The target was a metallopeptidase family protein from Verrucomicrobiota, possibly a single domain of it. Its site comprised a short strand and the surrounding helices and loops, rich in acidic and aromatic residues.

Target sequence: MRLPKYDWPKLERIAGTVVKACLDDLPDEIRDQAGKVTCLYRHYHPNAPHVDPEAMYMLGEYISYGEDSGSIDESGVIALYLGAIAWYCEDEDFVFEDEVQTTFLHELGHHFGWDEEEVEERGL

Starting antibody Fv: VH: QVQLQESGPGLVKPSETLSLTCTVSGFSISGAYWSWIRQPPGKGLEWIGYIRHGRPAVFHSPLKSRVTISVDTSKNQFSLKLSSVTAADTAVYYCAKLGTYDGNSYYFRNYFDYWGQGTLVTVSS VL: DIQMTQSPSSLSASVGDRVTITCRASENIDGFLAWYQQKQGKAPKLLLYATSKLEDGVPSRFSGSGSGTDYTLTISSLQPEDFATYFCQHGVKNTATFGQGTKLEIK

Folding the sequences together gives this model.
Amino acid sequence: MRLPKYDWPKLERIAGTVVKACLDDLPDEIRDQAGKVTCLYRHYHPNAPHVDPEAMYMLGEYISYGEDSGSIDESGVIALYLGAIAWYCEDEDFVFEDEVQTTFLHELGHHFGWDEEEVEERGL
Amino acid sequence: QVQLQESGPGLVKPSETLSLTCTVSGFSISGAYWSWIRQPPGKGLEWIGYIRHGRPAVFHSPLKSRVTISVDTSKNQFSLKLSSVTAADTAVYYCAKLGTYDGNSYYFRNYFDYWGQGTLVTVSS
Amino acid sequence: DIQMTQSPSSLSASVGDRVTITCRASENIDGFLAWYQQKQGKAPKLLLYATSKLEDGVPSRFSGSGSGTDYTLTISSLQPEDFATYFCQHGVKNTATFGQGTKLEIK
Repeated sequence: MRLPKYDWPKLERIAGTVVKACLDDLPDEIRDQAGKVTCLYRHYHPNAPHVDPEAMYMLGEYISYGEDSGSIDESGVIALYLGAIAWYCEDEDFVFEDEVQTTFLHELGHHFGWDEEEVEERGL
Repeated sequence: QVQLQESGPGLVKPSETLSLTCTVSGFSISGAYWSWIRQPPGKGLEWIGYIRHGRPAVFHSPLKSRVTISVDTSKNQFSLKLSSVTAADTAVYYCAKLGTYDGNSYYFRNYFDYWGQGTLVTVSS
Repeated sequence: DIQMTQSPSSLSASVGDRVTITCRASENIDGFLAWYQQKQGKAPKLLLYATSKLEDGVPSRFSGSGSGTDYTLTISSLQPEDFATYFCQHGVKNTATFGQGTKLEIK
């Protein structure tokens, strides 16, 4: 099985623009804390496709560092899997930027410990 | 926990529009993709389509011209309309949730992790 | 369109038997396959996804394997509550199609 290939520099530039717009649109109260999250733009999850075939469907992942260890740094990493997002969006009915936004905000909610309802209540 | 409940008329006349609503509790309708699936009596399952709030619906190709799926966030519901029904549309109709996350990971999945109990719709004169 | 063909269409077995149900896709589905159990008069229940991953709460006697176009559901020791119809389903990008089902009856 072969993973689809894309114009990775183009997708990364688009995704970076979307992520910046998401952060700029956040309420002032949480913007500084949200800015502490590192966003990684990856092609696919490293387990795709051979170790875990479903990892080809993984659009994003939140990785927490130190939240449970008692560290004073409340940092985390959001990985966006741009190949999976683009592959999902190959149909003209889906827009890559919209799916990047959805994935990023979902994972950002994990940084704050929010469920999907709490994310919606806070305006995404 | 996530619960889905179908509602709507159990009898629809030929050539009219079948209309069903799925009420979701225990999960925000905006946070996932939602699907309609049907099963004619004694037969297999047929996927109808899915929708996420704010995105175009995706439909099973043979049904696409007759199907509308929509979301009402204020009621935490999504709905199905199937126009120009015939006896072939008699089925149990299920609403279902697509799996969208597993712990800290967000997936797009075409697997159905939660289902409603189903509602029989009969198309008859 | 990817078609899913299950075999057998129906099957009789005794409690304690090892049961195998197969599912064949008309083209490679890269392991994007789920299995569902449907008891009489009930909604389907997800058993396995991604070929072999067990949904929470599903007994370990259920297992899945396969690759490419050929997939298998195995029940290692049949229990009375396993009497049901079983469906495979592919979940390849933007589509979903179910197999026609395998009805499992107690002998």

All structures and binding effects here were predicted by computation, and none was measured. Numbering ran sequentially along each chain. In the starting design, the first baseline, CDR-H3 paired its backbone with target Y57, L59, G60 and Y62, while the light chain lay against target P53, Y57 and W87.

The heavy P56K, heavy N104F and light G91I mutant was predicted to bind more weakly than the baseline. Heavy N104 had rested on target Y62 and hydrogen-bonded to its backbone, while the other two residues only grazed the target. Added bulk may have crowded the interface, but no reliable pose emerged to show it.

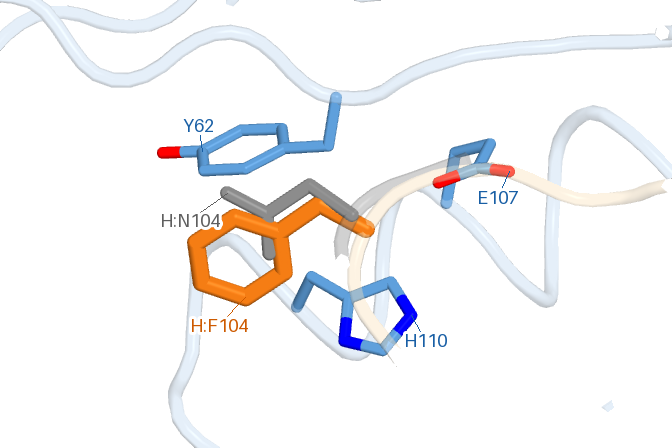
Heavy N104F near target Y62, E107 and H110, with the old side chain gray, the new one orange and target residues blue. Here and below, any dashes link polar atoms that lie close in one sampled model; a bond that most other predictions lack is treated as absent in the text.

When heavy R109Y, heavy N110M, light F32Q and light E55A were introduced, the modelled complex was far weaker. Heavy R109 had formed a salt bridge with target E54, and light F32 had covered target P53, M56, Y57 and W87. The new geometry was uncertain, but losing both a charge pair and hydrophobic cover was a plausible cause.

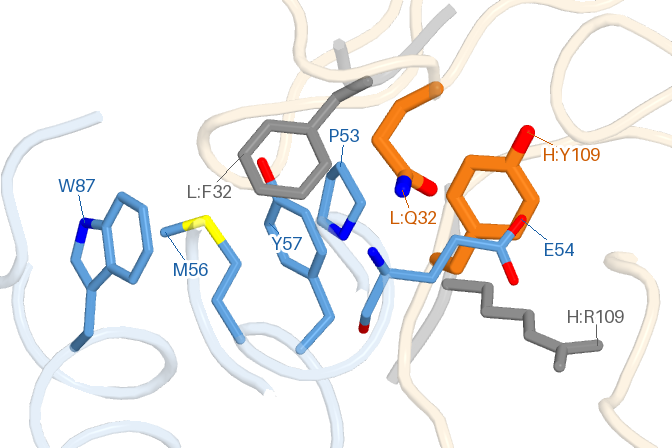
Light F32Q and heavy R109Y beside target P53, E54, M56, Y57 and W87.

With heavy Y33I, heavy G103Y and light D30F present, the binder's hold was expected to loosen sharply. Isoleucine could not keep heavy Y33's hydrogen bond to target Y88, and tyrosine may have lacked room near target H110. Light D30 had touched target M1. Without a dependable pose, these effects could not be separated.

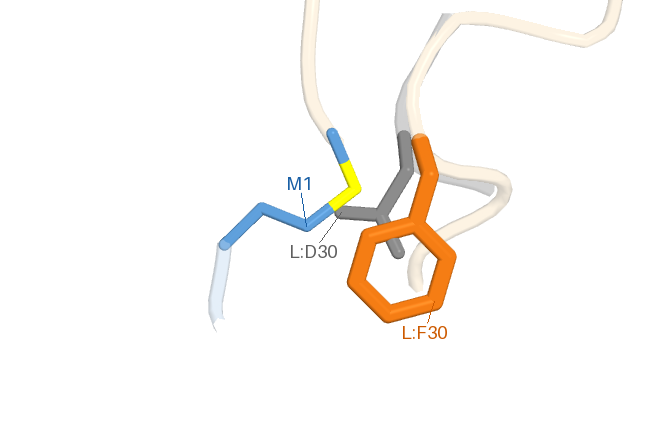
Light D30F near target M1, overlaid on the earlier pose.

Against the baseline, the heavy Y101N, heavy F112L and light N94K mutant was computed to bind tighter. Heavy N101 hydrogen-bonded to target H106, where tyrosine had packed. Light K94 kept the contacts with target Y88, and its longer side chain also reached target F94. Heavy L112 made no lasting contact, and heavy S30 lost its hydrogen bond to target E120. All three substitutions entered the baseline.

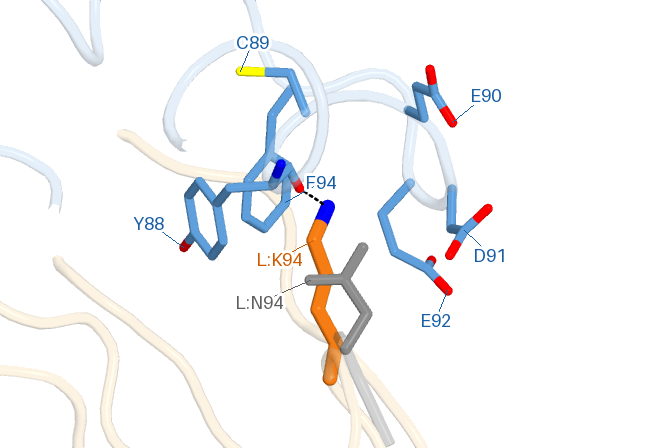
Light N94K among target Y88, D91, E92 and F94.

Once heavy S105W and heavy Y107G were introduced, the predicted complex was much weaker. Both original residues had leaned on target M58, and the tyrosine also on target E54. No clear pose resulted. Tryptophan may have been too large, and glycine offered no side chain for packing.

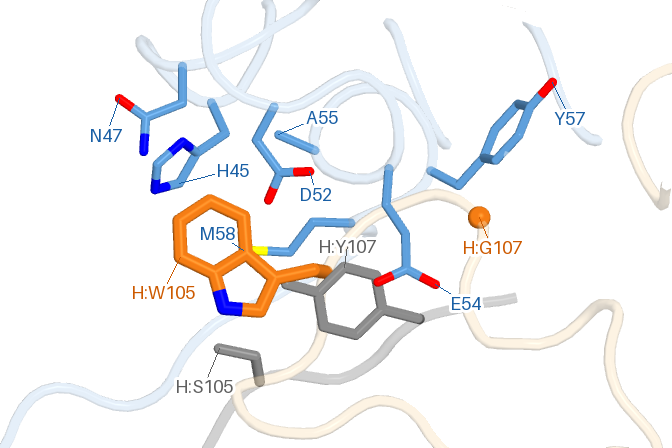
Heavy S105W and Y107G near target E54, Y57 and M58, overlaid on the earlier pose.

With heavy Y106F, heavy R109S and light F32V in place, the computed hold loosened greatly. Heavy Y106 had nestled against target L59, T103 and H106, and light F32 against target Y57. The mutant could not be placed reliably. A missing hydroxyl, a smaller hydrophobic group and serine's inability to form the salt bridge with target E54 could all have contributed.

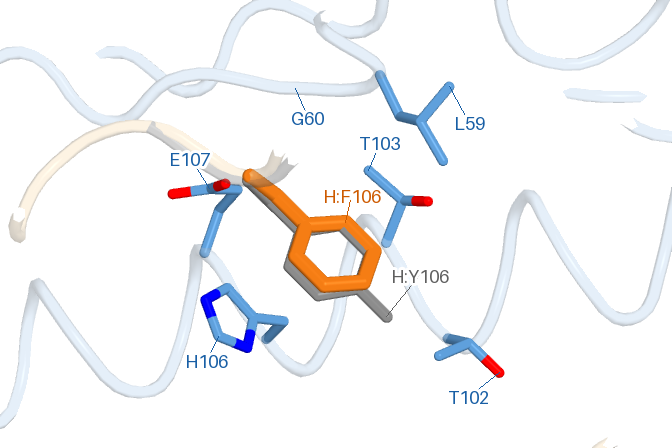
Heavy Y106F among target L59, G60, T103 and H106.

The mutant combining heavy N101Y, heavy R109Y, light F32L and light K94N was predicted to bind far more weakly than the baseline. It reversed two accepted substitutions, removed a ring from beside target Y57 and again took away the charge facing target E54. Its own contacts remained unresolved.

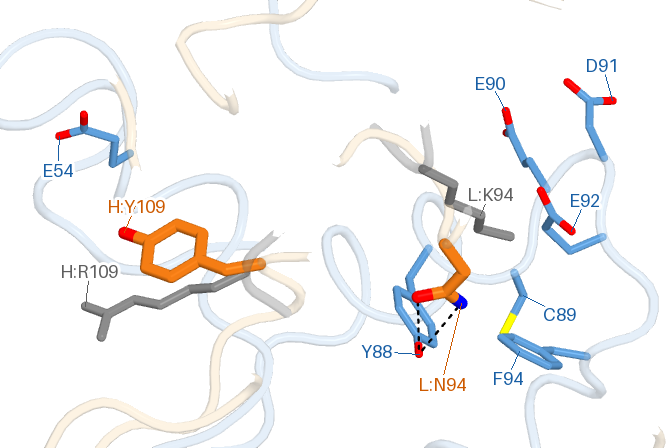
Light K94N and heavy R109Y with target E54, Y88 and F94.

When heavy N104G and heavy Y107H were introduced, the modelled complex was far weaker. The replaced side chains had touched target Y62 and target E54 and M58, respectively. No trustworthy pose emerged, and the old contacts alone did not explain so large a drop.

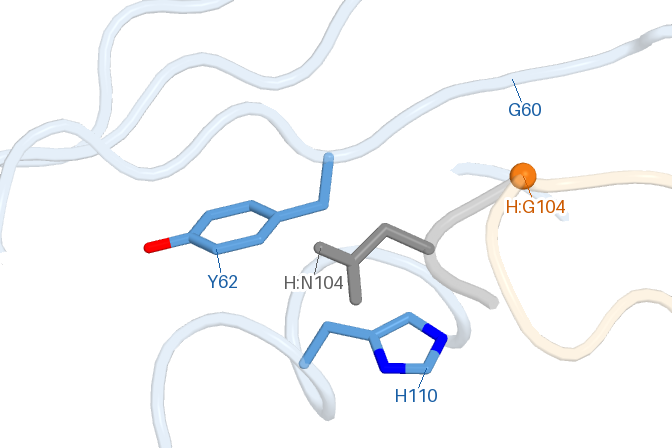
Heavy N104G near target G60, Y62 and H110, overlaid on the earlier pose.

Given heavy N101Y, heavy R109Y and light K94R, the hold was expected to loosen markedly. The light chain kept its positive charge near target Y88 and F94, but the heavy chain gave up the asparagine bonded to target H106 and the arginine paired with target E54. What replaced those contacts was uncertain.

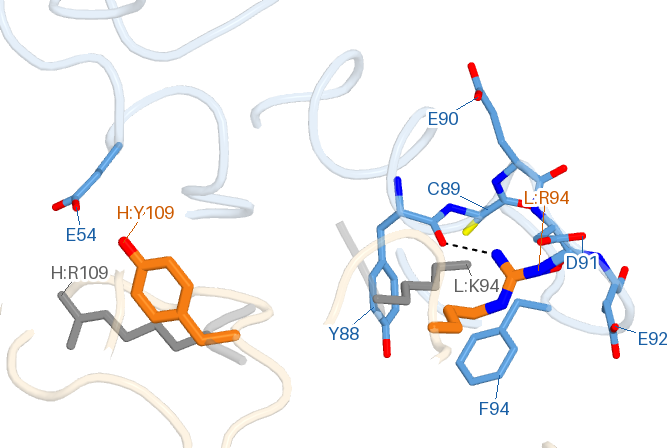
Light K94R and heavy R109Y with target E54, Y88, D91 and F94.

Relative to the baseline, the heavy N101S, light D30G and light A50D mutant was computed to bind more weakly. Heavy S101 hardly reached target H106, light G30 no longer met target M1, and light D50 lost contact with target E54, perhaps through charge repulsion. New hydrogen bonds formed to target H110, but heavy F108 lost its backbone bond to target Y57, and light K53 its salt bridge to target D52.

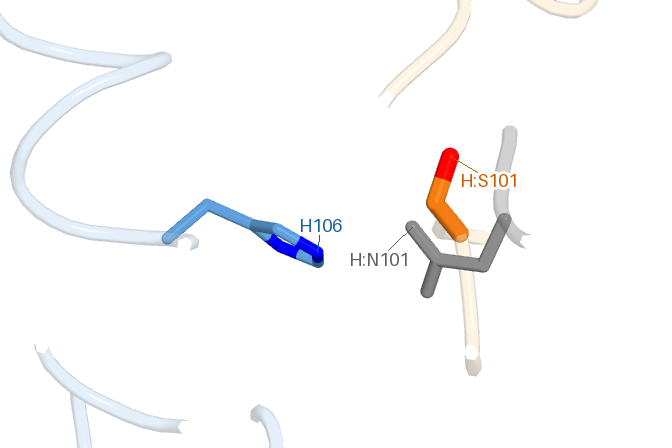
Heavy N101S beside target H106.

When heavy N101Y, light F32L and light K94R were introduced, the predicted complex was essentially no different, so the baseline stood. Heavy Y101 traded a hydrogen bond for packing on target H106 and E116, and light L32 met target P53 and Y57. Light R94 swapped the hydrogen bond to target Y88 for a salt bridge with target D91. Tolerance of this trio pointed to heavy R109Y as the likely liability in earlier, overlapping mutants.

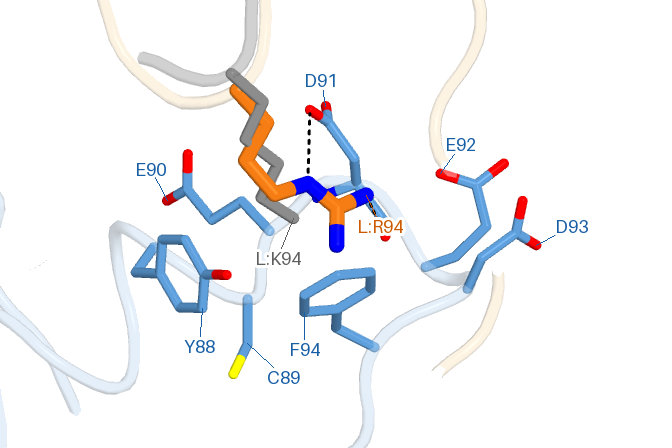
Light K94R among target Y88, D91 and F94.

With light D30L and light K53H present, the modelled hold loosened. Light L30 still touched target M1, but light H53 merely brushed target D52, whereas lysine had formed salt bridges with target D52 and E54. Shorter and mostly neutral, histidine probably suited this acidic patch less well.

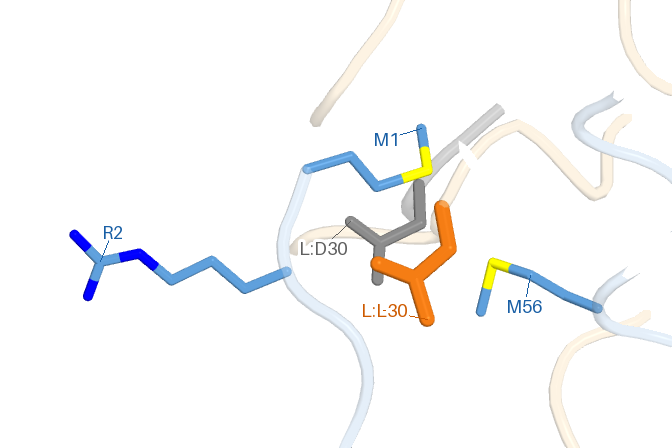
Light D30L near target M1, R2 and M56, with the earlier binder overlaid on the mutant's pose.

The heavy N101Y, heavy R109Y and light V92P mutant was predicted to bind much more weakly than the baseline. Its pose was unsettled. Loss of the salt bridge to target E54 was again a likely cause, although proline might also have distorted CDR-L3 near target Y57.

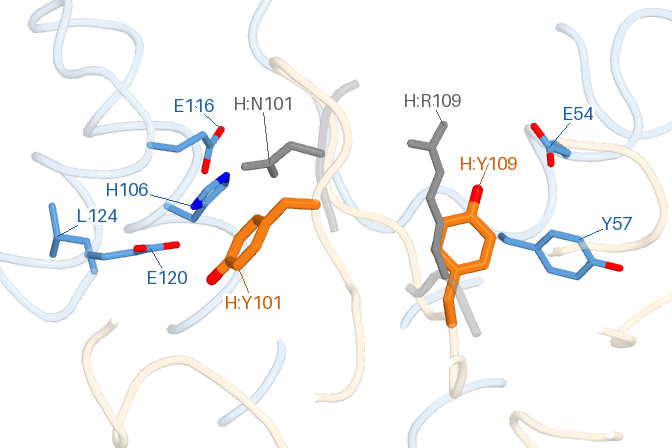
Heavy N101Y and R109Y with target E54, Y57, H106 and E116.

When heavy A57R and heavy Y107T were introduced, the computed complex was tighter. Heavy T107 lay against target Y57 and M58, and neighbouring heavy F108 gained packing on target Y57, suggesting that a compact, branched side chain fitted here. Heavy R57 found no stable partner, though its charge may have complemented the acidic target. Light D30 and light K93 gained polar contacts, while heavy N101 lost its hydrogen bond. Both substitutions were carried forward.

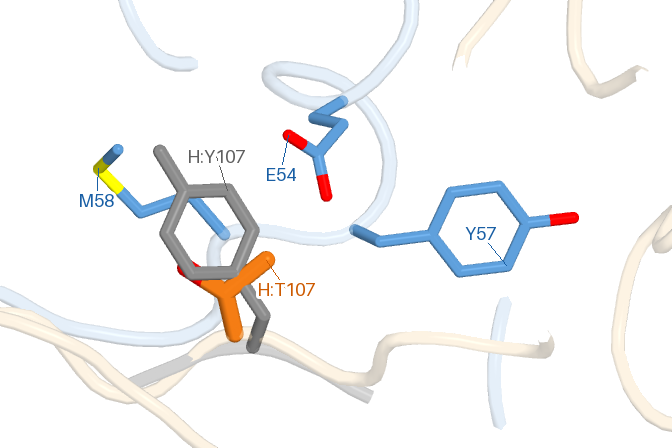
Heavy Y107T beside target E54, Y57 and M58.

With heavy N104G, light D30F, light F32L and light A96L in place, the hold was predicted to tighten. Light F30 spread across target M1, P4, P49, M56 and W87, and light L32 met target P53, Y57 and W87. This hydrophobic cover plausibly outweighed polar contacts lost at light positions 30, 93 and 94. Heavy G104 kept the backbone bond to target Y62, and light L96 made no lasting contact with the target. All four were kept. Light D30F and heavy N104G had each appeared in much poorer mutants, so accompanying substitutions evidently mattered.

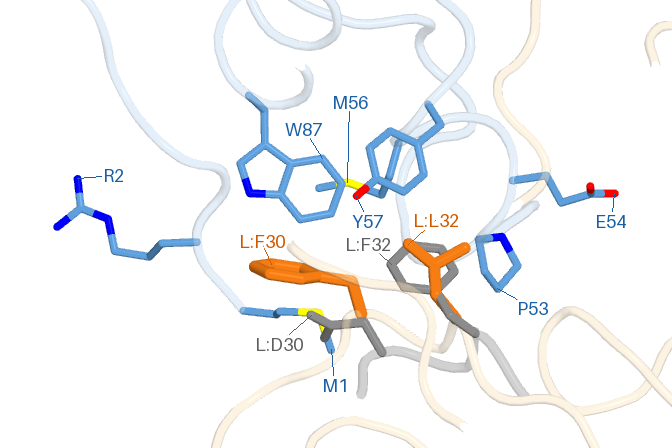
Light F32L and light D30F among target M1, P53, M56, Y57 and W87.

This last mutant was the best design overall, predicted to bind far better than the start.

Final sequence: VH: QVQLQESGPGLVKPSETLSLTCTVSGFSISGAYWSWIRQPPGKGLEWIGYIRHGRPRVFHSPLKSRVTISVDTSKNQFSLKLSSVTAADTAVYYCAKLGTNDGGSYTFRNYLDYWGQGTLVTVSS VL: DIQMTQSPSSLSASVGDRVTITCRASENIFGLLAWYQQKQGKAPKLLLYATSKLEDGVPSRFSGSGSGTDYTLTISSLQPEDFATYFCQHGVKKTLTFGQGTKLEIK

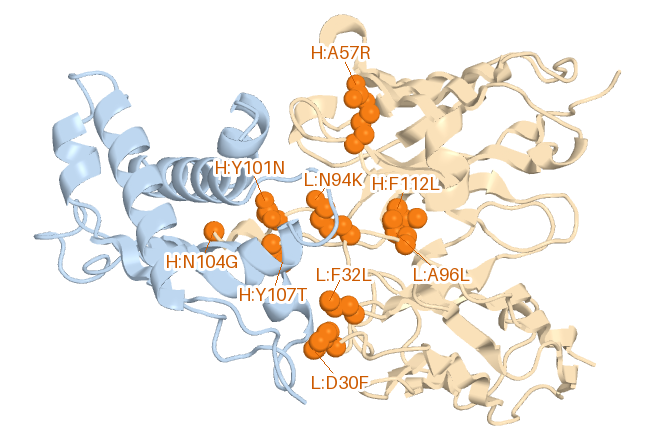
The final complex, with the target pale blue, the binder pale orange and side chains that differ from the start as orange spheres.

The predictions favored a CDR-H3 whose backbone paired with target Y57, L59, G60 and Y62, with aromatic heavy Y106 and F108 flanking a compact heavy T107. They favored positive charges at heavy 109 and light 53, facing target E54 and D52, and hydrophobic side chains at light 30 and 32, around target Y57 and W87. Near target Y88, they supported heavy Y33 and a long basic residue at light 94.

They argued most consistently against replacing heavy R109. More tentatively, they disfavored an acid at light 50, histidine at light 53, bulky rings at heavy 103 to 105, and glycine or histidine at heavy 107. Since every mutant carried several substitutions, each single-position preference remained an inference.